User: The target is coactosin-like protein.

Target sequence: MSGLELERDLISIMSDLIDMSVPMTPRKCVCPTTLDSKSIKSAYEDVRSDASQTQWAVFKYQDSKISCTARGQSFDKFRAQFRPDERSFGYLRMMTGDEMSRRLKFLLITWVGCEVGVIQRAKVSIDKALVKSVITNFALELQVESLDEVDLDLFQQKLMQCGGAYYGTGEKGI

Starting minibinder: QERRRRRQIRRLERLMPMLMEEYFKFRDQLEQYIRENEEEGDEFFQQLRQFQEAVLEEIRRLFERVERFIRKAERQQ

Computed backbone of the complex, before any changes:
């Protein structure tokens, strides 16, 4: 990270802190987050169903409420959901492993766009727990901040690393 | 280029304590708000405390990156 980027980040956080403190209105600055639990659970079950063609779902904030805003099959369309000025969550169905040992795994993705300020970033850390109360089963949770990180090959590598194969022979984790 | 890097380091070193001053002002005002408004069992106030800690943690992570940048730049002389 360059020195200019570090300066911008320091100044941005200071500006956000000042904006929250003048005036101190915590419900305006830190609104309680709620869930559209029905839409989230419906999408979660859809992605998990072997009878469904749905491969992913995306959940976004609208006025401090998190709900399912999109479902689909194509990874390109999944990737297209994530915007630089937004926070989002994604649930993704993947086949992992090599030709001899393929396994079905589910990923929980936390997207925090690069234009999202520190206050919203801090709130995401809290809101993850709410989302996980409905999305209860996944093999791996990842927080990503650039589209370069929303990549099938990278996700495959991360999922295989969770299997523990990288510290011994390549056969132990897969 | 070396003069530009030295100015950059000095700006970063000044900005870090300025940010901590603003964080402490924010913290004090938020703690005062909680003291004056907290209702037993209200999850909102627990979320406010968690938020306060999460903001500090984001600041700490940024300071670690700044300190690594400064150390690297100083080794290159």
């Amino acid at each position: 990270m360059s020195g200019l980027e570090l300066e911008r980040d320091l100044i941005s956080i200071m500006s956000d802190l000042i904006d929250m403190s003048v005036p101190m209105t915590p419900r305006k600055c830190v609104c309680p987050t709620t869930l559209d639990s029905k839409s989230i659970k419906s999408a979660y079950e859809d992605v998990r169903s072997d009878a469904s063609q749905t491969q992913w779902a995306v959940f976004k904030y609208q006025d401090s409420k998190i709900s399912c805003t999109a479902r689909g099959q194509s990874f390109d369309k999944f990737r297209a959901q994530f915007r630089p000025d937004e926070r989002s969550f994604g649930y993704l169905r993947m086949m992992t492993g090599d030709e001899m040992s393929r396994r079905l795994k589910f990923l929980l993705i936390t997207w925090v766009g690069c234009e999202v300020g520190v206050i919203q970033r801090a709130k995401v850390s809290i809101d993850k727990a709410l989302v996980k109360s409905v999305i209860t089963n996944f093999a791996l949770e990842l927080q990503v901040e650039s589209l370069d990180e929303v990549d099938l090959d990278l996700f495959q590598q991360k999922l295989m690393q969770c299997g523990g194969a990288y510290y011994g022979t390549g056969e132990k984790g897969i | 280029q070396e003069r530009r890097r030295r100015r950059q380091i000095r700006r970063l070193e000044r900005l870090m304590p300025m940010l901590m001053e603003e964080y402490f002002k924010f913290r004090d005002q938020l703690e005062q708000y909680i003291r004056e408004n907290e209702e037993e069992g209200d999850e909102f106030f627990q979320q406010l405390r968690q938020f306060q800690e999460a903001v500090l943690e984001e600041i700490r992570r940024l300071f670690e990156r700044v300190e690594r940048f400064i150390r690297k730049a100083e080794r290159q002389q």

Reply: All structures and binding changes here are a model's predictions, not measurements.

User: The first candidate changes binder Glu58 to His, in the second helix. What happens?

Reply: The modelled interface deteriorates. Glutamate rests against target Val118, whereas histidine meets Ile13, and the binder loses contact with target Pro26. The starting sequence remains the working design.

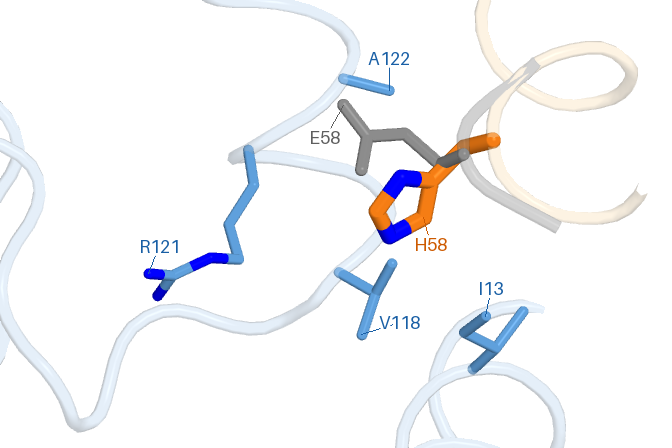
Glu58 to His, with the old side chain gray, the new one orange, and target Ile13, Val118, Arg121 and Ala122 blue. Dashes in these pictures mark polar contacts in a single prediction; a bond that most other predictions lack is treated as absent in the text.

User: And Glu58 to Asp?

Reply: The modelled interface deteriorates sharply, and no reliable binding pose emerges. Aspartate keeps the charge but is shorter, which suggests that reach matters beside target Val118.

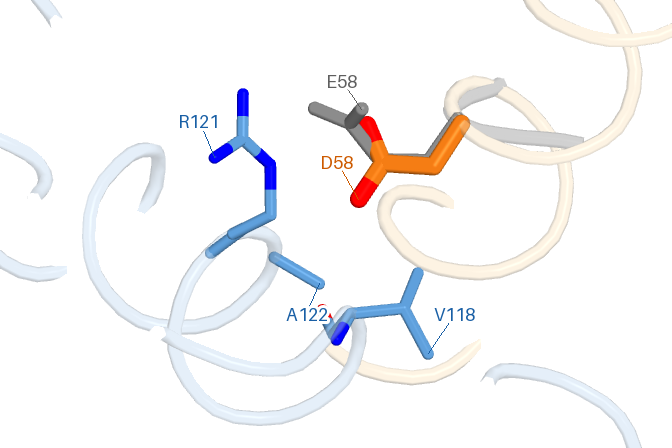
Glu58 to Asp, overlaid on the working design's pose, near target Val118, Arg121 and Ala122.

User: What about Gln29 to Arg with Leu62 to Gln, one in each helix?

Reply: This pair makes the modelled interface deteriorate. Arg29 adds a hydrogen bond to the backbone of target Ser21, while position 62 leaves target Asp9 and Leu10 for Ile13. A polar amide may suit that largely hydrophobic patch poorly, though either edit could be responsible.

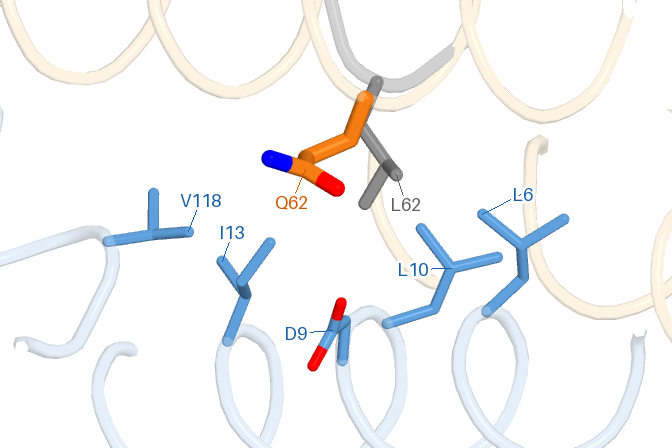
Leu62 to Gln among target Asp9, Leu10 and Ile13.

User: Leu48 to Tyr with Glu58 to Ser?

Reply: The modelled interface deteriorates. Leu48 lies against target Pro26 and Val30, but the bulkier tyrosine meets Ile126 instead. Ser58 still touches target Val118, although it lacks glutamate's length and charge. Both edits may contribute.

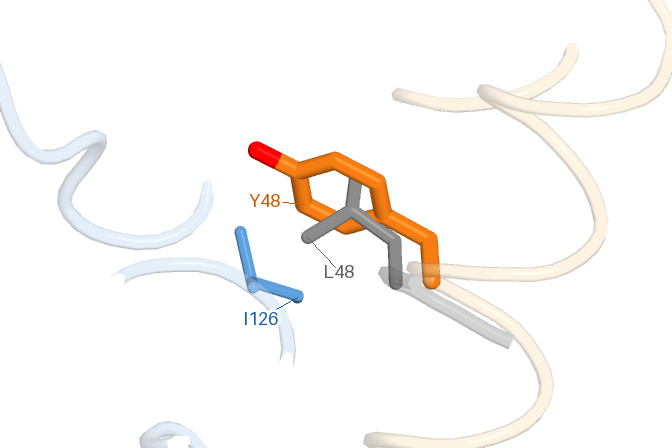
Leu48 to Tyr beside target Ile126, with the old binder overlaid on the new pose.

User: How does Arg65 to Met fare, late in the second helix?

Reply: The modelled interface is essentially unchanged. The side chain trades target Leu6 for Met1, apparently an even exchange, and the edit is not kept.

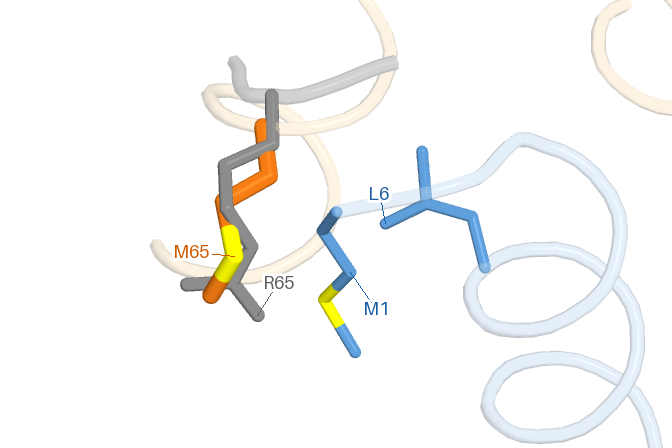
Arg65 to Met near target Met1 and Leu6.

User: Gln47 to Tyr with Val66 to Thr, in the same helix?

Reply: The modelled interface improves, and both edits enter the working design. Gln47 only grazes target Ile126, whereas tyrosine settles against Val30, Pro32 and Ile126. Thr66 loosens valine's contact with target Leu6, and binder Asp42 gains a salt bridge to target Arg27. The ring's broad nonpolar face plausibly drives the gain, but neither edit is tested alone.

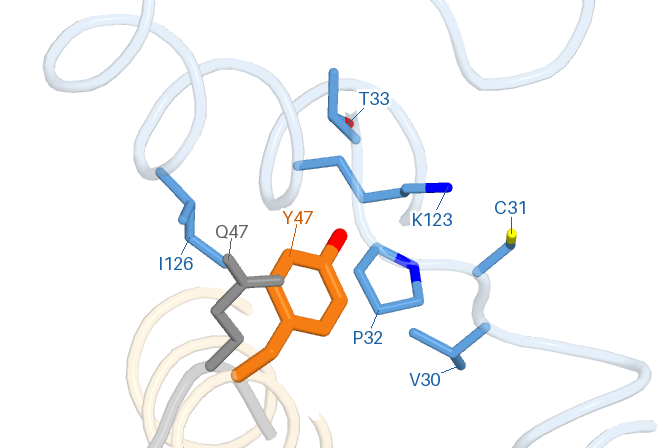
Gln47 to Tyr beside target Val30, Pro32 and Ile126.

User: What does Leu15 to His do in the first helix?

Reply: It makes the modelled interface deteriorate. Histidine keeps leucine's contacts with target Glu7, Leu10 and Ile11 and adds Met14, so lost contact is not the explanation. A polar ring probably matches this mostly oily surface less well.

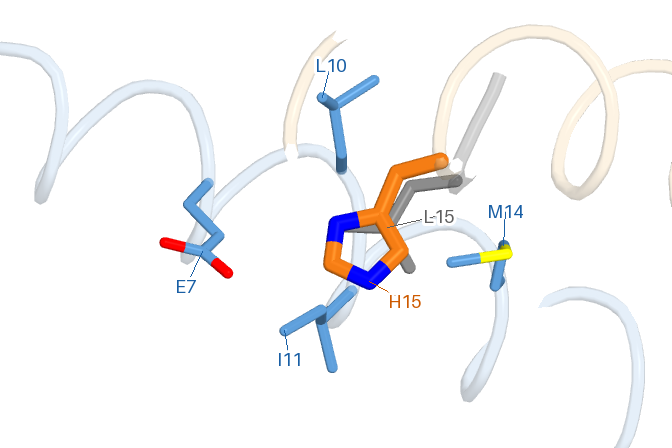
Leu15 to His among target Glu7, Leu10, Ile11 and Met14.

User: Leu12 to Asn together with Phe69 to Asn?

Reply: The modelled interface deteriorates severely, leaving no trustworthy pose. In the working design, Leu12 touches target Leu6 and Glu7, and Phe69 touches target Gly3 and Leu6. Small polar replacements likely strip the hydrophobic cover from that stretch.

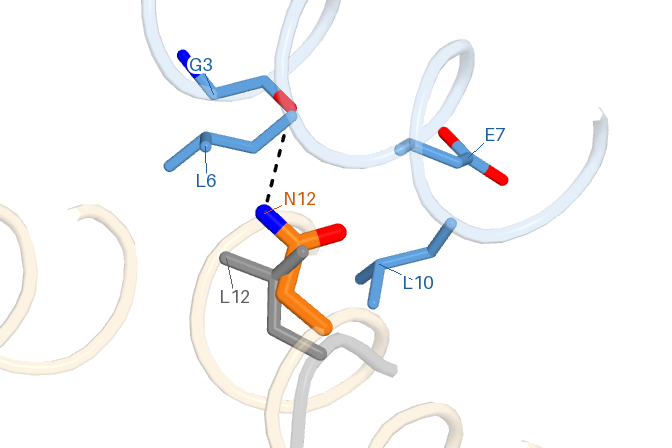
Leu12 to Asn near target Gly3, Leu6, Glu7 and Leu10.

User: Phe51 to Leu, in the second helix?

Reply: Here the modelled interface improves, so Leu51 joins the working design. It gives up target Met20 and Lys123 but retains Val30, Ile119, Ala122 and Ile126. Binder Phe26 now reaches target Ile119, and binder Val55 reaches target Ala122, suggesting that a smaller hydrophobic side chain lets its neighbours close in.

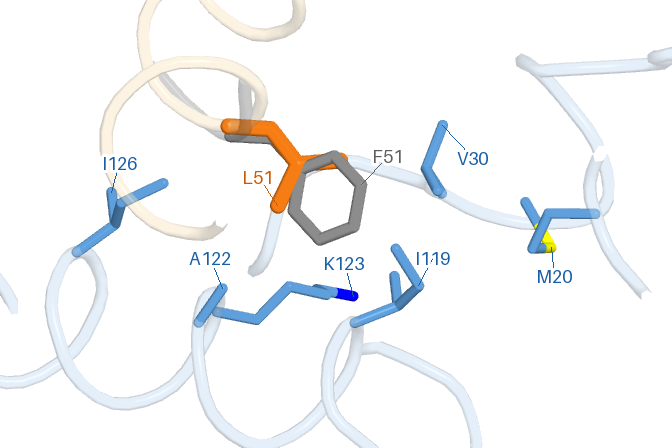
Phe51 to Leu among target Met20, Val30, Ile119, Ala122 and Ile126.

User: What about Leu12 to Arg?

Reply: The modelled interface deteriorates greatly. Arginine loses leucine's hold on target Leu6 and Glu7 and finds no stable partner, while binder Leu15 slips off target Ile11. A new salt bridge from binder Arg65 to target Asp9 does not compensate. Position 12 seems to need nonpolar packing.

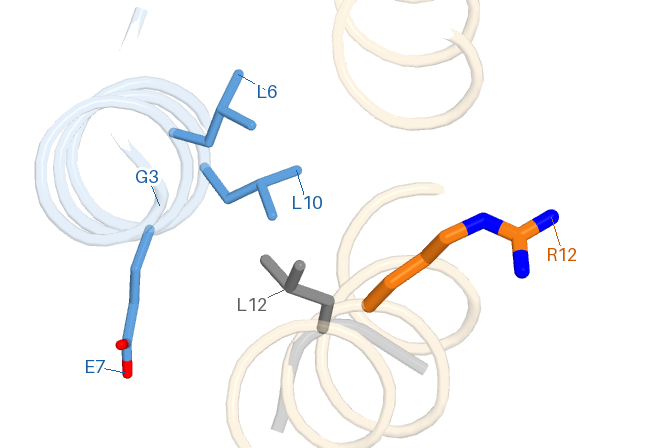
Leu12 to Arg near target Leu6, Glu7 and Leu10.

User: Phe44 to His with Phe69 to Tyr, toward opposite ends of the second helix?

Reply: The modelled interface improves, and the working design takes both. His44 keeps target Pro32 but releases Pro26 and Arg27, while Tyr69 preserves the contacts with target Gly3 and Leu6. Binder Asp42 loses its salt bridge, but binder Tyr47 gains hydrogen bonds to target Thr33 and Asp127. Those bonds may explain the gain, which cannot be assigned to either edit.

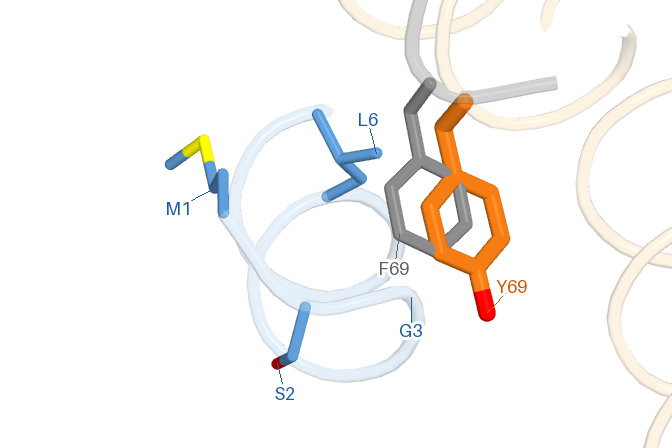
Phe69 to Tyr beside target Met1, Ser2, Gly3 and Leu6.

User: Gln8 to Arg, early in the first helix?

Reply: The modelled interface holds about level, and Gln8 stays. Arginine still touches target Gly3 but drops the hydrogen bonds to its backbone and to target Glu7, so these seem to matter little.

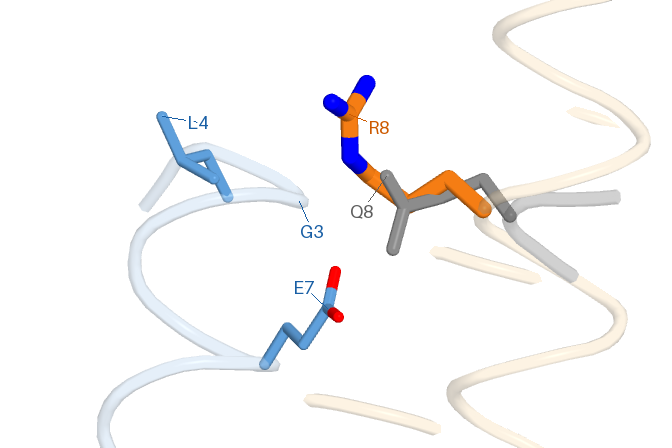
Gln8 to Arg near target Gly3, Leu4 and Glu7.

User: Glu22 to Ala plus Val55 to Thr?

Reply: With these, the modelled interface deteriorates. Glu22 spans target Met14, Leu17 and Ile18, while alanine reaches only Leu17. Position 55 moves from target Ala122 to Ile119. Lost packing, a hydroxyl in nonpolar surroundings, or both could be the cause.

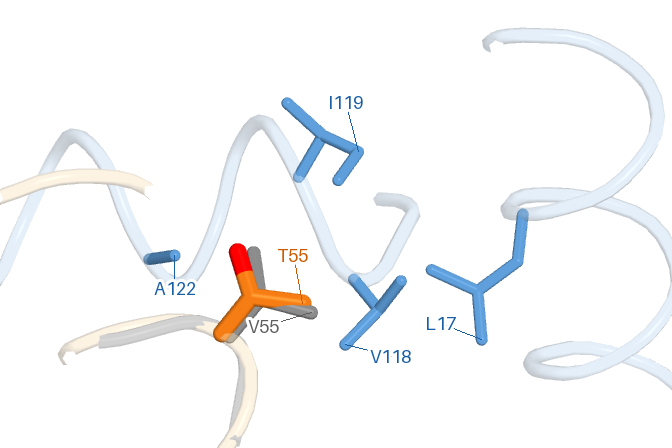
Val55 to Thr among target Leu17, Val118, Ile119 and Ala122.

User: What happens with Tyr47 to Arg?

Reply: The modelled interface deteriorates. Arginine keeps target Ile126 but loses Pro32, Lys123 and the hydrogen bonds to Thr33 and Asp127. A flexible charged chain apparently cannot replace a ring that both packs and positions a hydroxyl.

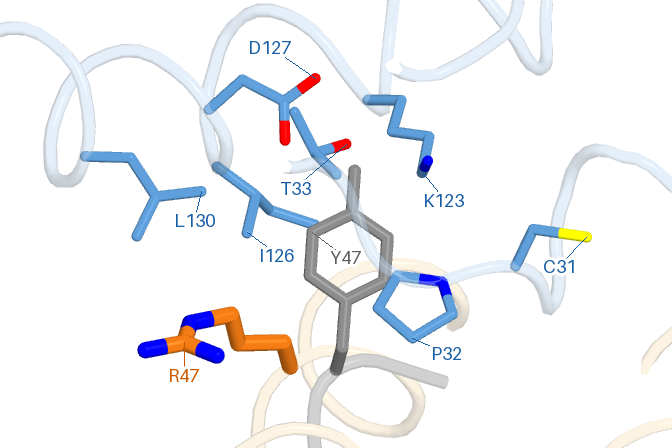
Tyr47 to Arg beside target Pro32, Thr33, Lys123, Ile126 and Asp127.

User: Met18 to Arg with Tyr69 to Lys?

Reply: The modelled interface deteriorates for this candidate. Position 18 only brushes target Met14 before and after, while Lys69 keeps target Leu6 but loses Gly3. The missing flat ring is the likelier cause, though that edit is not isolated.

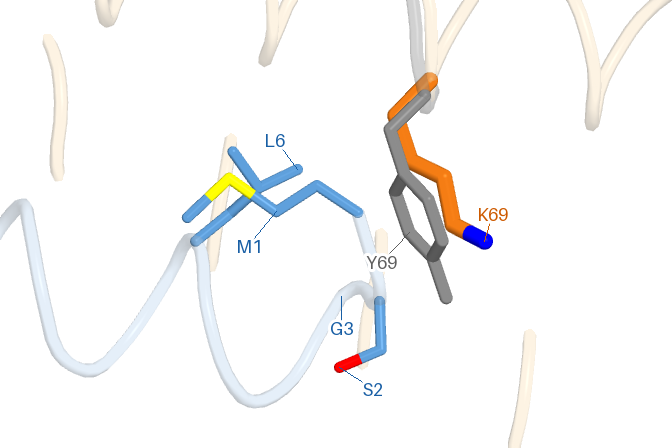
Tyr69 to Lys near target Gly3 and Leu6.

User: Leu19 to Val with Gln50 to Met?

Reply: There is no appreciable change in the modelled interface, and neither edit is kept. Val19 retains target Met14 and swaps Ile13 for Leu10, presumably a similar hydrophobic partner. Met50 touches target Ile126 just as glutamine does.

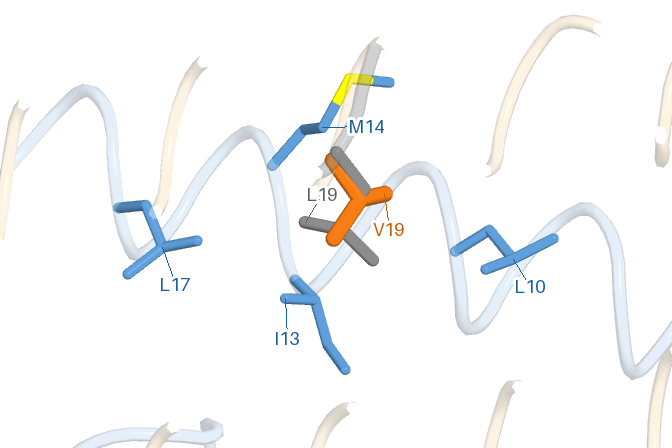
Leu19 to Val among target Leu10, Ile13 and Met14.

User: Leu15 to Ile and Leu30 to Arg, both in the first helix?

Reply: The modelled interface deteriorates steeply. Ile15 keeps target Leu10 but loses Glu7 and Ile11, and position 30 has no lasting target contact either way. Farther off, binder Tyr47 loses its bond to target Thr33. Isoleucine's branching near the backbone may fit poorly, but an indirect effect of Arg30 is also possible.

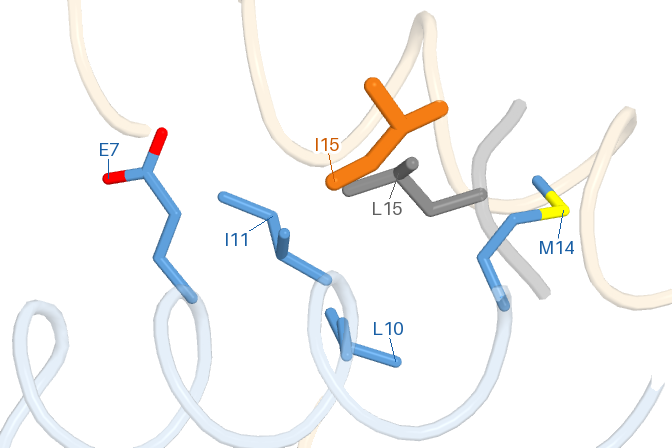
Leu15 to Ile beside target Glu7, Leu10 and Ile11.

User: Leu12 to Lys with Glu58 to Met?

Reply: The modelled interface deteriorates by a wide margin. Lys12 forms a salt bridge with target Glu7 and a hydrogen bond to the Gly3 backbone, but leaves Leu6. Met58 keeps target Val118 and Ala122, yet loses the salt bridge that Glu58 makes with target Arg121 in the working design. The new polar contacts seem unable to offset these losses.

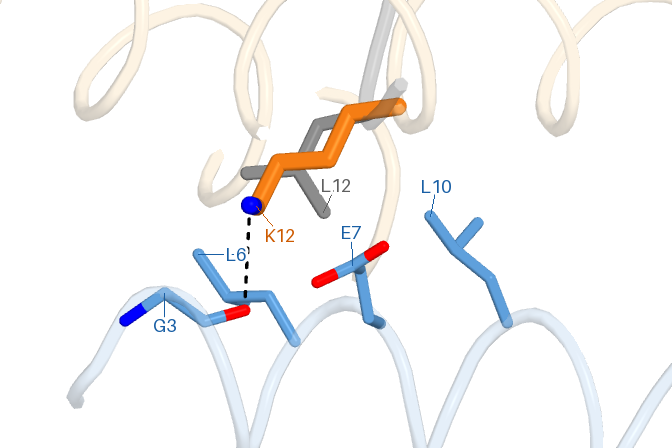
Leu12 to Lys near target Gly3, Leu6 and Glu7.

User: Which design comes out best, and what does this target want?

Reply: The best carries Phe44 to His, Gln47 to Tyr, Phe51 to Leu, Val66 to Thr and Phe69 to Tyr, and its modelled interface improves greatly on the start.

Final sequence: QERRRRRQIRRLERLMPMLMEEYFKFRDQLEQYIRENEEEGDEHFQYLRQLQEAVLEEIRRLFERTERYIRKAERQQ

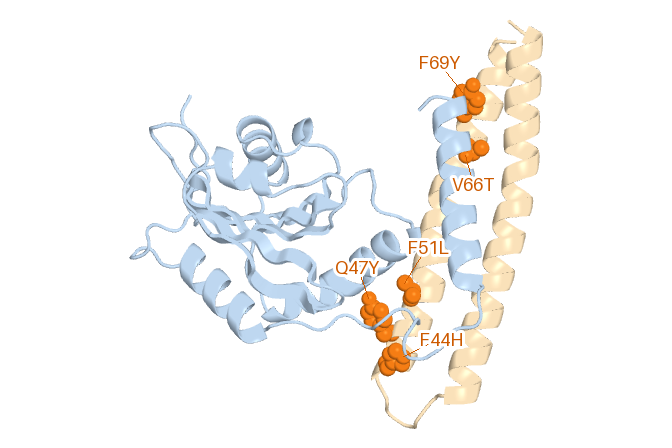
The final complex, with the target pale blue, the binder pale orange and the edited side chains as orange spheres.

The predictions favor a hydrophobic binder face along target Leu6, Leu10, Ile13 and Met14. Leucine is preferred at binder positions 12 and 15, with less direct support for leucine at 62, an aromatic ring at 69 and a long side chain at 22.

Around target Val30, Pro32 and the helix from Val118 to Asp127, they favor leucine over phenylalanine at binder position 51, a tyrosine at 47 that packs and hydrogen bonds, and a glutamate at 58 that can reach target Arg121.

Binder positions 8, 19, 50 and 65 tolerate the replacements tried. The predictions disfavor charge at 12, histidine at 15, arginine at 47 and shortening Glu58, and suggest that an added salt bridge is a poor substitute for hydrophobic packing here.